The target is a DUF4332 domain-containing protein from Legionella.

Target sequence: MYKLSQLESIGVKFRELLQKAGIEDQEQLLAACSQRSGRQALAKETGINPKLILKWTQQADLARINGIGEEYAELLEFSGVDSVQTLAQFTPEKLFQTMLQVNEQANLVRAMPSMTKIESWIEQAQTLPSMLE

Starting minibinder: MEEFLKELKEAKGSVRKIIYKKFRKILEKDEIEKGYEVLKGVYEINPFFAKFAAKIYIDLLEERIAAYPDDKKAVEDAKRWIKRFEEELKKQ

Backbone model:
């Protein structure tokens, strides 16, 4: 069972709005917002831009992937992997090359992840039930 | 600014947090226009980071609009800067 950490992109005011709507962690956010209708209902109730709600929900969805760790999570984000669906569409070789090109420019990590780790992340993304539209 | 740029230049795996903290601090002090100076400084360190920084600032400005909808001046200022930063993203 994953312990979800609070997303850094969600400011204090937004967290207060979400708490009033009954959402106190990433697991609850994903449960409430996995479908477009739930995201639209939350946006209406809280006044929060639905694009932000989707972004936060995609981040919560990605947290279901084991073994990514904070350092590689940043590299993946910079590489354009913003959802489980996006991660699932990569081949291991394409993801590695994309991440390598990004790290050559951004110097985010000292060592690239092993191909075994990349394959595991992609397999998990492909086998997890699709929860997001 | 020099401490921020030094921290960013030396960062390993914490770039997002460093940029986020800086932008949040300037917005907490109501110094919204300084975001452009921060973006230029980030660009000088690494142009790749500047695209990411612009997206971060836009997100923070949208958060500000949703948090304080009754402050008309603050909302208008935030919308103006969102548009300006969106234009910066198109240049890349």
């Amino acid at each position: 069972m994953y312990k979800l950490s609070q997303l850094e992109s969600i400011g204090v005011k937004f967290r207060e709005l979400l708490q009033k709507a009954g959402i106190e962690d990433q697991e609850q956010l994903l449960a409430a917002c996995s479908q477009r209708s739930g995201r639209q209902a939350l946006a209406k109730e809280t006044g929060i831009n639905p694009k932000l709600i989707l972004k936060w929900t995609q981040q919560a969805d990605l947290a279901r992937i084991n073994g990514i760790g904070e350092e590689y999570a940043e590299l993946l984000e910079f590489s354009g992997v913003d959802s489980v669906q996006t991660l699932a569409q990569f081949t291991p070789e394409k993801l590695f090359q994309t991440m390598l090109q990004v790290n050559e420019q951004a110097n985010l990590v000292r060592a690239m992840p092993s191909m075994t780790k990349i394959e595991s992340w992609i397999e998990q993304a492909q086998t997890l039930p699709s929860m997001l539209e | 600014m020099e401490e921020f740029l030094k921290e960013l230049k030396e960062a390993k795996g914490s770039v997002r947090k460093i940029i986020y903290k800086k932008f949040r601090k300037i917005l907490e002090k109501d110094e919204i226009e300084k975001g452009y100076e921060v973006l230029k400084g980030v660009y000088e360190i690494n142009p790749f980071f500047a695209k990411f920084a612009a997206k971060i600032y836009i997100d923070l400005l949208e958060e500000r609009i949703a948090a304080y909808p009754d402050d008309k001046k603050a909302v208008e200022d935030a919308k103006r800067w969102i548009k300006r930063f969106e234009e910066e993203l198109k240049k890349q």

Every structure and every shift in binding described here comes from computation, not from experiment.

What does F52L/E62R/E63Y/A67G do to the starting design? In the binder's fourth helix, Phe52 rests on the target's Glu77 and Phe78, Glu63 on its Gly11 and Phe14, and Ala67 on its Lys13, while Glu62 only grazes the surface.

Result: Predicted binding is much weaker, and the binder has no reliable placement. Trimming side chains while reversing a charge may be too much for this helix, but no single swap can be blamed.

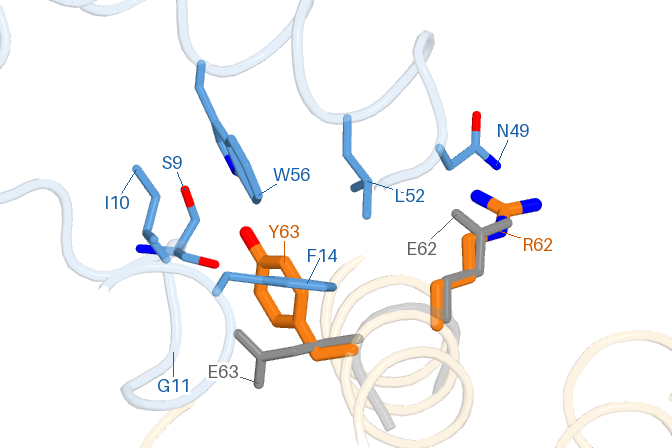
E63Y and E62R overlaid on the earlier pose, with old side chains in gray, new ones in orange, and target residues including Gly11, Phe14 and Asn49 in blue. Only one of the repeated predictions is pictured each time, with dashes for its possible hydrogen bonds; a bond that most other predictions lack is treated as absent in the text.

How does I19L/F48K/F52I/A67I fare? The binder's Phe48 lies against target Phe78, Val102, Gln105 and Ala106. Binder Phe52 shares that Phe78, Ala67 meets target Lys13, and Ile19 has no lasting contact.

Result: The variant is predicted to bind much more weakly, with no dependable pose. A charged lysine probably suits the largely nonpolar patch around target Phe78 poorly.

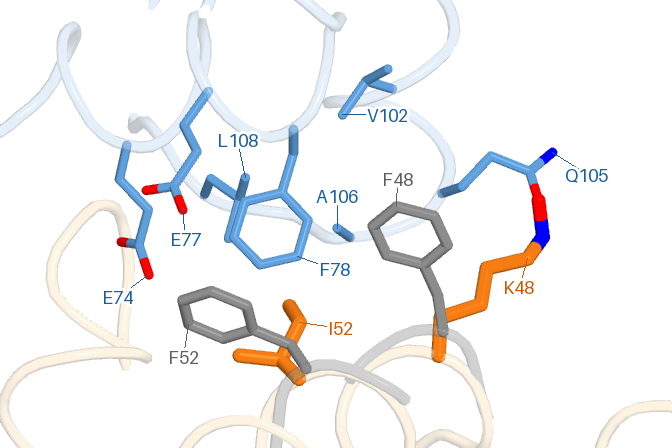
F48K and F52I beside target Phe78, Val102, Gln105 and Ala106.

What about S14N/R16N/F49E/D59I? Binder Ser14 and Arg16 make backbone hydrogen bonds to target Glu74, and Arg16 forms salt bridges with target Glu8 and Glu77. Binder Phe49 covers target Phe78 and Ala106, and binder Asp59 pairs with target Lys55.

Result: Predicted binding is far weaker, and the complex cannot be modelled with confidence. Likely costs are the broken charge pairs and an acid placed against a nonpolar surface.

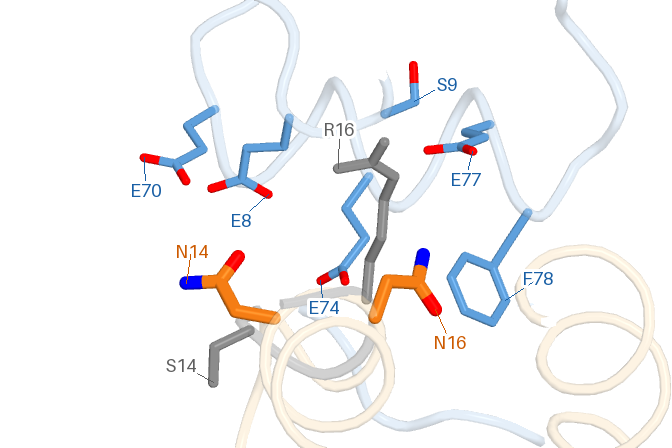
R16N and S14N overlaid on the earlier pose, near target Glu8, Glu74 and Glu77.

What happens with K12Y/K17T/F48Y/F52L? Binder Lys12 brushes target Asn107 and Leu108, binder Lys17 pairs with target Glu8 and Glu70, and both phenylalanines touch target Phe78.

Result: Predicted binding is about the same, so the starting design remains the current lead. The new Tyr12 lies on target Asn107, Val109 and Arg110, while Thr17 loses contact. Tyr48 and Leu52 both stay on target Phe78, and Tyr48 adds a hydrogen bond to target Gln105. Gains and losses may simply cancel.

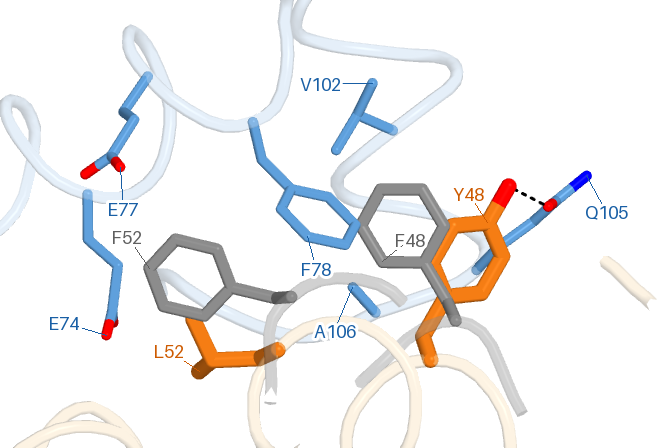
F48Y and F52L with target Phe78, Gln105 and Ala106.

Where does A11N/V15G/R16H/F52L lead? Binder Val15 touches target Leu108 and, like the salt-bridging Arg16, makes a backbone hydrogen bond to target Glu74. Binder Ala11 skims target Asn107, and Phe52 sits on target Glu77 and Phe78.

Result: Binding is predicted to be weaker, and no clear pose emerges. Glycine may loosen the start of the binder's second helix, and a mostly neutral histidine is probably a poor substitute for arginine among acids.

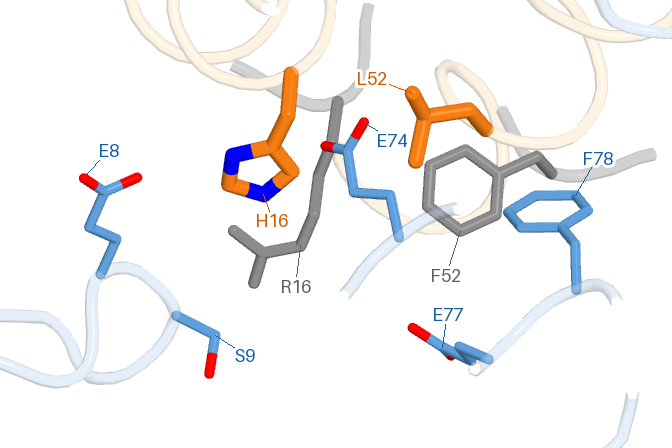
R16H and F52L near target Glu8, Glu74, Glu77 and Phe78.

How about R16K/F48M/F49D/A66G? These swaps replace the binder arginine that pairs with target Glu8 and Glu77, the rings lying on target Phe78 and Ala106, and the alanine touching target Phe14.

Result: Predicted binding weakens sharply, leaving the binder's position uncertain. Lysine keeps the positive charge and methionine stays nonpolar, so suspicion falls more on Asp49 and the helix-weakening Gly66, though neither is tested alone.

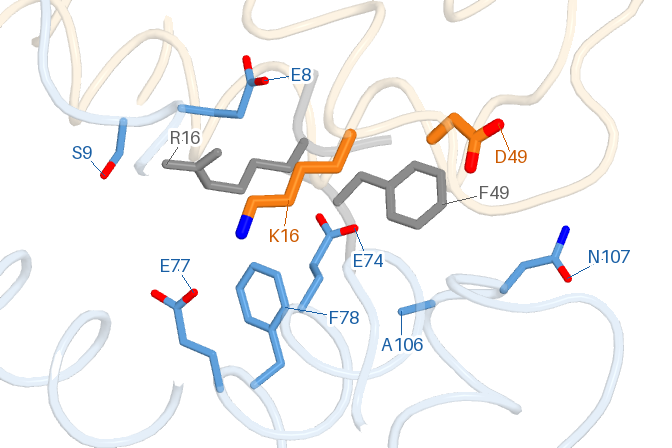
R16K and F49D with target Glu8, Glu77, Phe78 and Ala106.

What comes of K12L/V15W/E62S/A67E? Binder Val15 contacts target Glu74 and Leu108, and Ala67 meets target Lys13. The binder's Lys12 and Glu62 make only glancing contact.

Result: The prediction is weaker binding, without a trustworthy pose. Tryptophan may be too bulky for the space that valine fills.

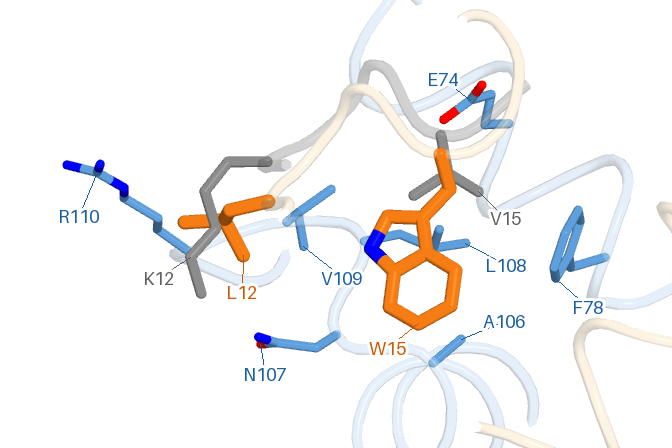
V15W and K12L beside target Glu74, Asn107 and Leu108.

What does Y20I/F48K/F52I/I58K change? Binder Tyr20 just reaches target Glu8, Ile58 has no stable partner on the target, and Phe48 and Phe52 lean on target Phe78.

Result: Predicted binding is much weaker, and the docking is uncertain. F48K and F52I have now appeared together in two large losses, which suggests that the packing around target Phe78 matters.

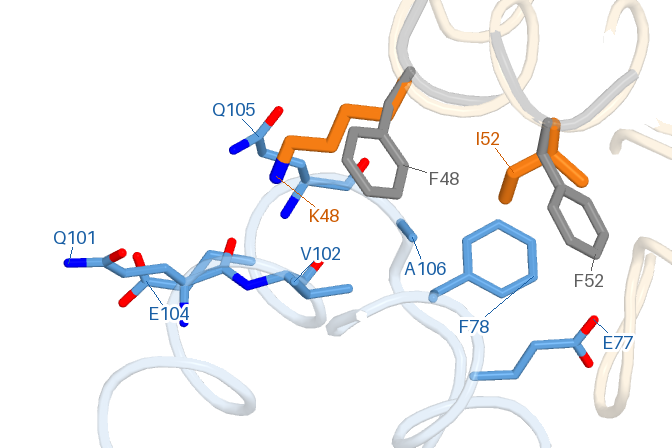
F48K and F52I overlaid on the earlier pose, near target Phe78, Val102 and Gln105.

How does the binder take G13K/S14Y/V15S/A67D? Its Gly13 lightly touches target Glu74 and Leu108, and its Ser14 and Val15 make backbone hydrogen bonds to that glutamate. Val15 also meets target Leu108, and Ala67 meets target Lys13.

Result: Much weaker binding is predicted, with no settled arrangement. Large side chains may distort the binder's loop, and serine lacks valine's nonpolar surface.

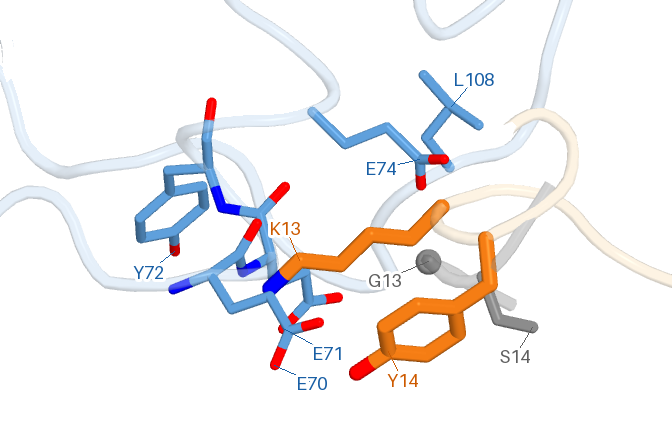
G13K and S14Y overlaid on the earlier pose, by target Glu70, Glu74 and Leu108.

And A11S/R16A/F48K/A67T? Binder Arg16 pairs with target Glu8 and Glu77, and Phe48 occupies the patch around target Phe78. The two alanines lie by target Asn107 and Lys13.

Result: Predicted binding is weaker, and the new contacts cannot be read reliably. Losing both the arginine's salt bridges and an aromatic contact is a plausible cause.

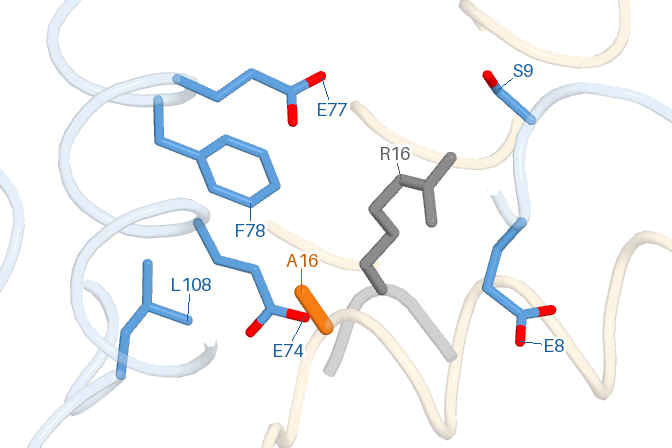
R16A with target Glu8, Glu74 and Glu77.

What follows from S14G/Y20R/K34E/A66L? Binder Ser14 has its backbone hydrogen bond to target Glu74, Tyr20 grazes target Glu8, and Ala66 touches target Phe14. Lys34, in the binder's third helix, makes no regular contact.

Result: Predicted binding is much stronger, and this variant becomes the current lead, with all four swaps carried forward. Gly14 bonds backbone to backbone with target Leu108. Arg20 forms salt bridges with target Glu8 and Glu74, and Leu66 spreads across target Phe14, Leu17, Gly47 and Ile48. Glu34 stays out of the interface. Elsewhere, binder Arg24 gains a hydrogen bond to the backbone of target Glu8, while Phe48 slips off target Val102 and Ala106. Better charge matching, fuller nonpolar packing and a more pliable loop may all contribute.

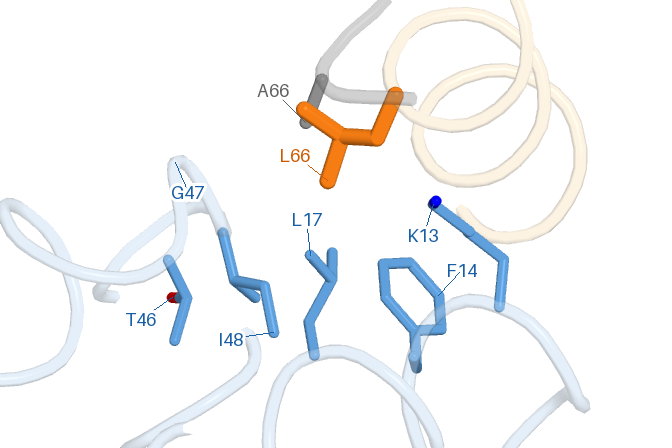
A66L among target Phe14, Leu17, Gly47 and Ile48.

How does V15I/R20I/F49Y/A67T compare with the current lead? There, binder Val15 touches target Asn107, Phe49 covers target Ala106 and Asn107, Arg20 pairs with target Glu8 and Glu74, and Ala67 meets target Lys13.

Result: It is predicted to bind more weakly. Ile15 and Tyr49 each add a hydrogen bond to target Asn107, but Ile20 holds nothing and Thr67 hardly reaches target Lys13. Binder Glu62 and Glu63 also lose hydrogen bonds to target Asn49 and Phe14. The missing Arg20 salt bridges probably help outweigh the gains.

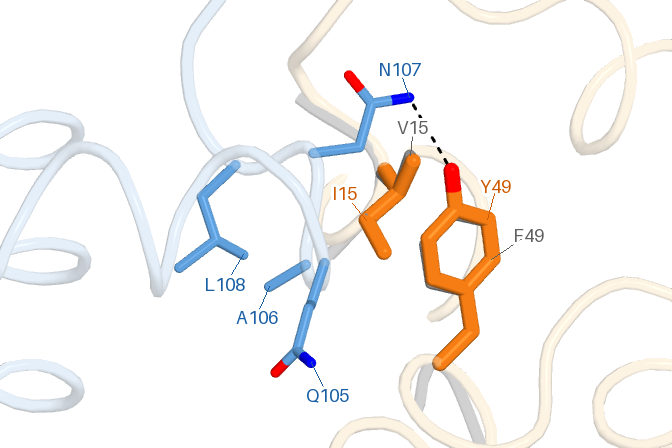
F49Y and V15I beside target Ala106, Asn107 and Leu108.

What is the effect of R16A/R20I/R24K/F52I? In the current lead, these binder arginines form salt bridges with target Glu8, Glu74 or both. Arg16 and Phe52 also press against target Phe78 and Leu108, with Phe52 extending to target Ala106.

Result: Predicted binding is far weaker. Ala16 scarcely reaches target Glu74, Ile20 and Lys24 make no lasting contact, and Ile52 keeps only target Phe78. Lys24 disengages despite keeping its charge, so arginine's reach and broad hydrogen-bonding tip may matter too.

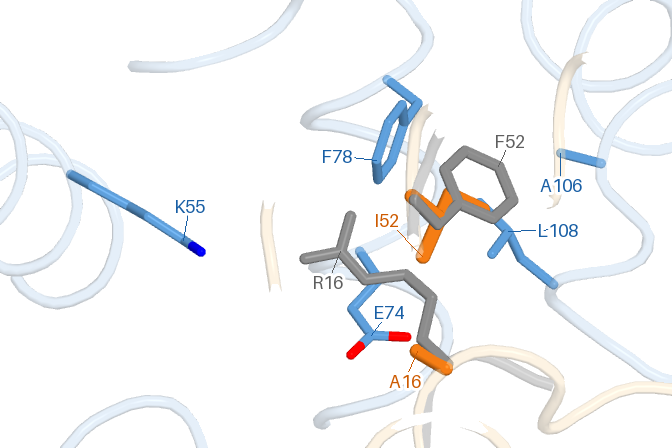
R16A and F52I near target Glu74, Phe78 and Leu108.

What does F49W/A54L/R64Y/A67T bring? Binder Phe49 lies on target Ala106 and Asn107, and Ala67 on target Lys13. The binder's Ala54 and Arg64 have no consistent contact with the target.

Result: Much stronger binding is predicted, and all four swaps pass into the current lead. Trp49 keeps the old packing and adds a hydrogen bond to the backbone of target Gln105, which tryptophan's ring NH can supply and phenylalanine's ring cannot. Binder Asn46 gives up its own bond to that backbone, and Phe48 regains target Ala106. Thr67 only brushes target Lys13. Trp49 is the most visible explanation, but Leu54 and Tyr64, still outside the interface, could help in ways the contacts do not show.

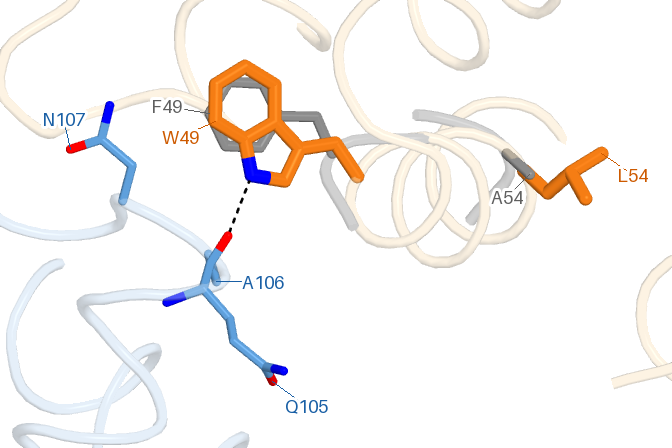
F49W and A54L, shown with target Gln105, Ala106 and Asn107.

How does K17Y/R24M/E62S/L66Q turn out? Binder Lys17 and Arg24 both engage target Glu8, Glu62 hydrogen-bonds to target Asn49, and Leu66 nestles against target Phe14, Leu17, Gly47 and Ile48.

Result: Predicted binding is much weaker, with no convincing pose. The swaps remove positive charge beside an acid and put a polar amide on a greasy patch, probably undermining separate anchors at once.

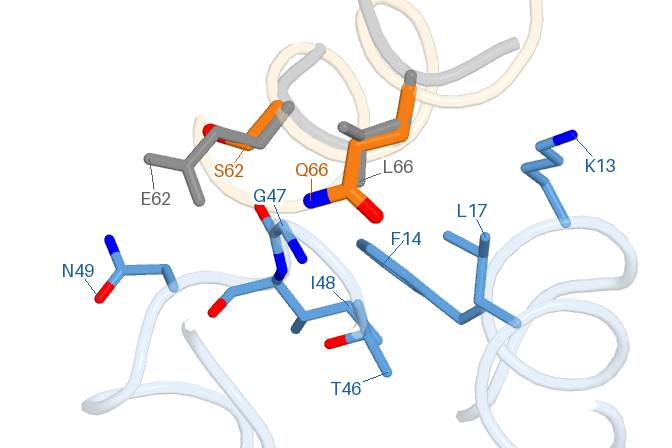
L66Q and E62S overlaid on the earlier pose, near target Phe14, Leu17, Ile48 and Asn49.

What happens under G14S/V15I/R24K/W49F? Binder Gly14 and Val15 bond to the target's backbone at Asn107, and Gly14 at its Leu108 too. Arg24 holds target Glu8, and Trp49 bonds to the backbone of target Gln105.

Result: Predicted binding is weaker, and the current lead stands. The pose shifts toward the starting contacts: binder Ser14, Ile15 and Arg16 make backbone hydrogen bonds to target Glu74, and Phe49 returns to target Phe78 and Ala106. The binder loop loses its bonds to target Asn107, and Lys24 finds no partner. This hints that Gly14, Trp49 or both help set the current lead's pose.

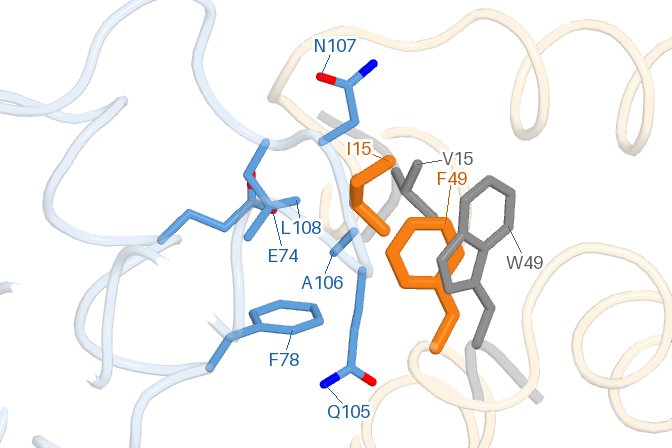
V15I and W49F with target Glu74, Phe78, Ala106 and Leu108.

The best design overall carries S14G/Y20R/K34E/F49W/A54L/R64Y/A66L/A67T and is predicted to bind much more strongly than the start.

Final sequence: MEEFLKELKEAKGGVRKIIRKKFRKILEKDEIEEGYEVLKGVYEINPFWAKFALKIYIDLLEEYILTYPDDKKAVEDAKRWIKRFEEELKKQ

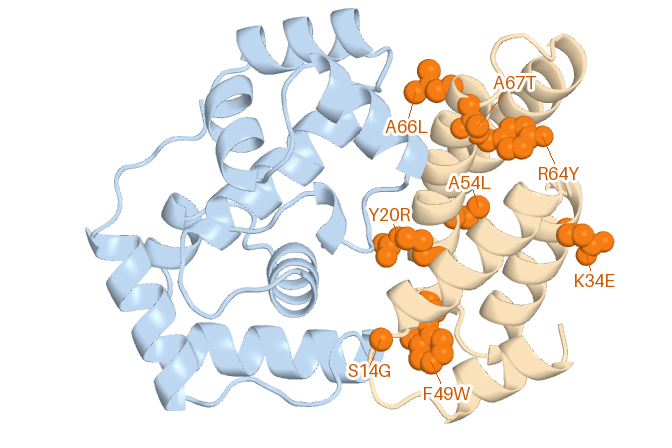
The whole final complex, with the target in pale blue, the binder in pale orange, and side chains that differ from the start as orange spheres.

Because the swaps always come in groups, the preferences of single positions are inferences. On the target's acidic patch at Glu8 and Glu74, the predictions favor arginines at binder positions 16, 20 and 24, and every variant that replaces one of these arginines does worse. Next to them, they favor glycines at 13 and 14 and valine at 15, where the binder's backbone bonds to target Asn107 and Leu108.

Along the binder's fourth helix, the predictions favor aromatic rings at 48, 49 and 52 against target Phe78 and the stretch from Gln105 to Asn107, with tryptophan at 49 offering a hydrogen bond as well. They also favor leucine at 66 for the nonpolar patch around target Phe14. Between these anchors, binder Asp59 pairs with target Lys55, Glu62 bonds to target Asn49, and Glu63 bonds to the target's backbone from Val12 to Phe14. The choices to avoid, as far as these predictions go, are charges at 48 or 49, isoleucine at 52, bulky side chains at 13 to 15, and glycine or glutamine at 66.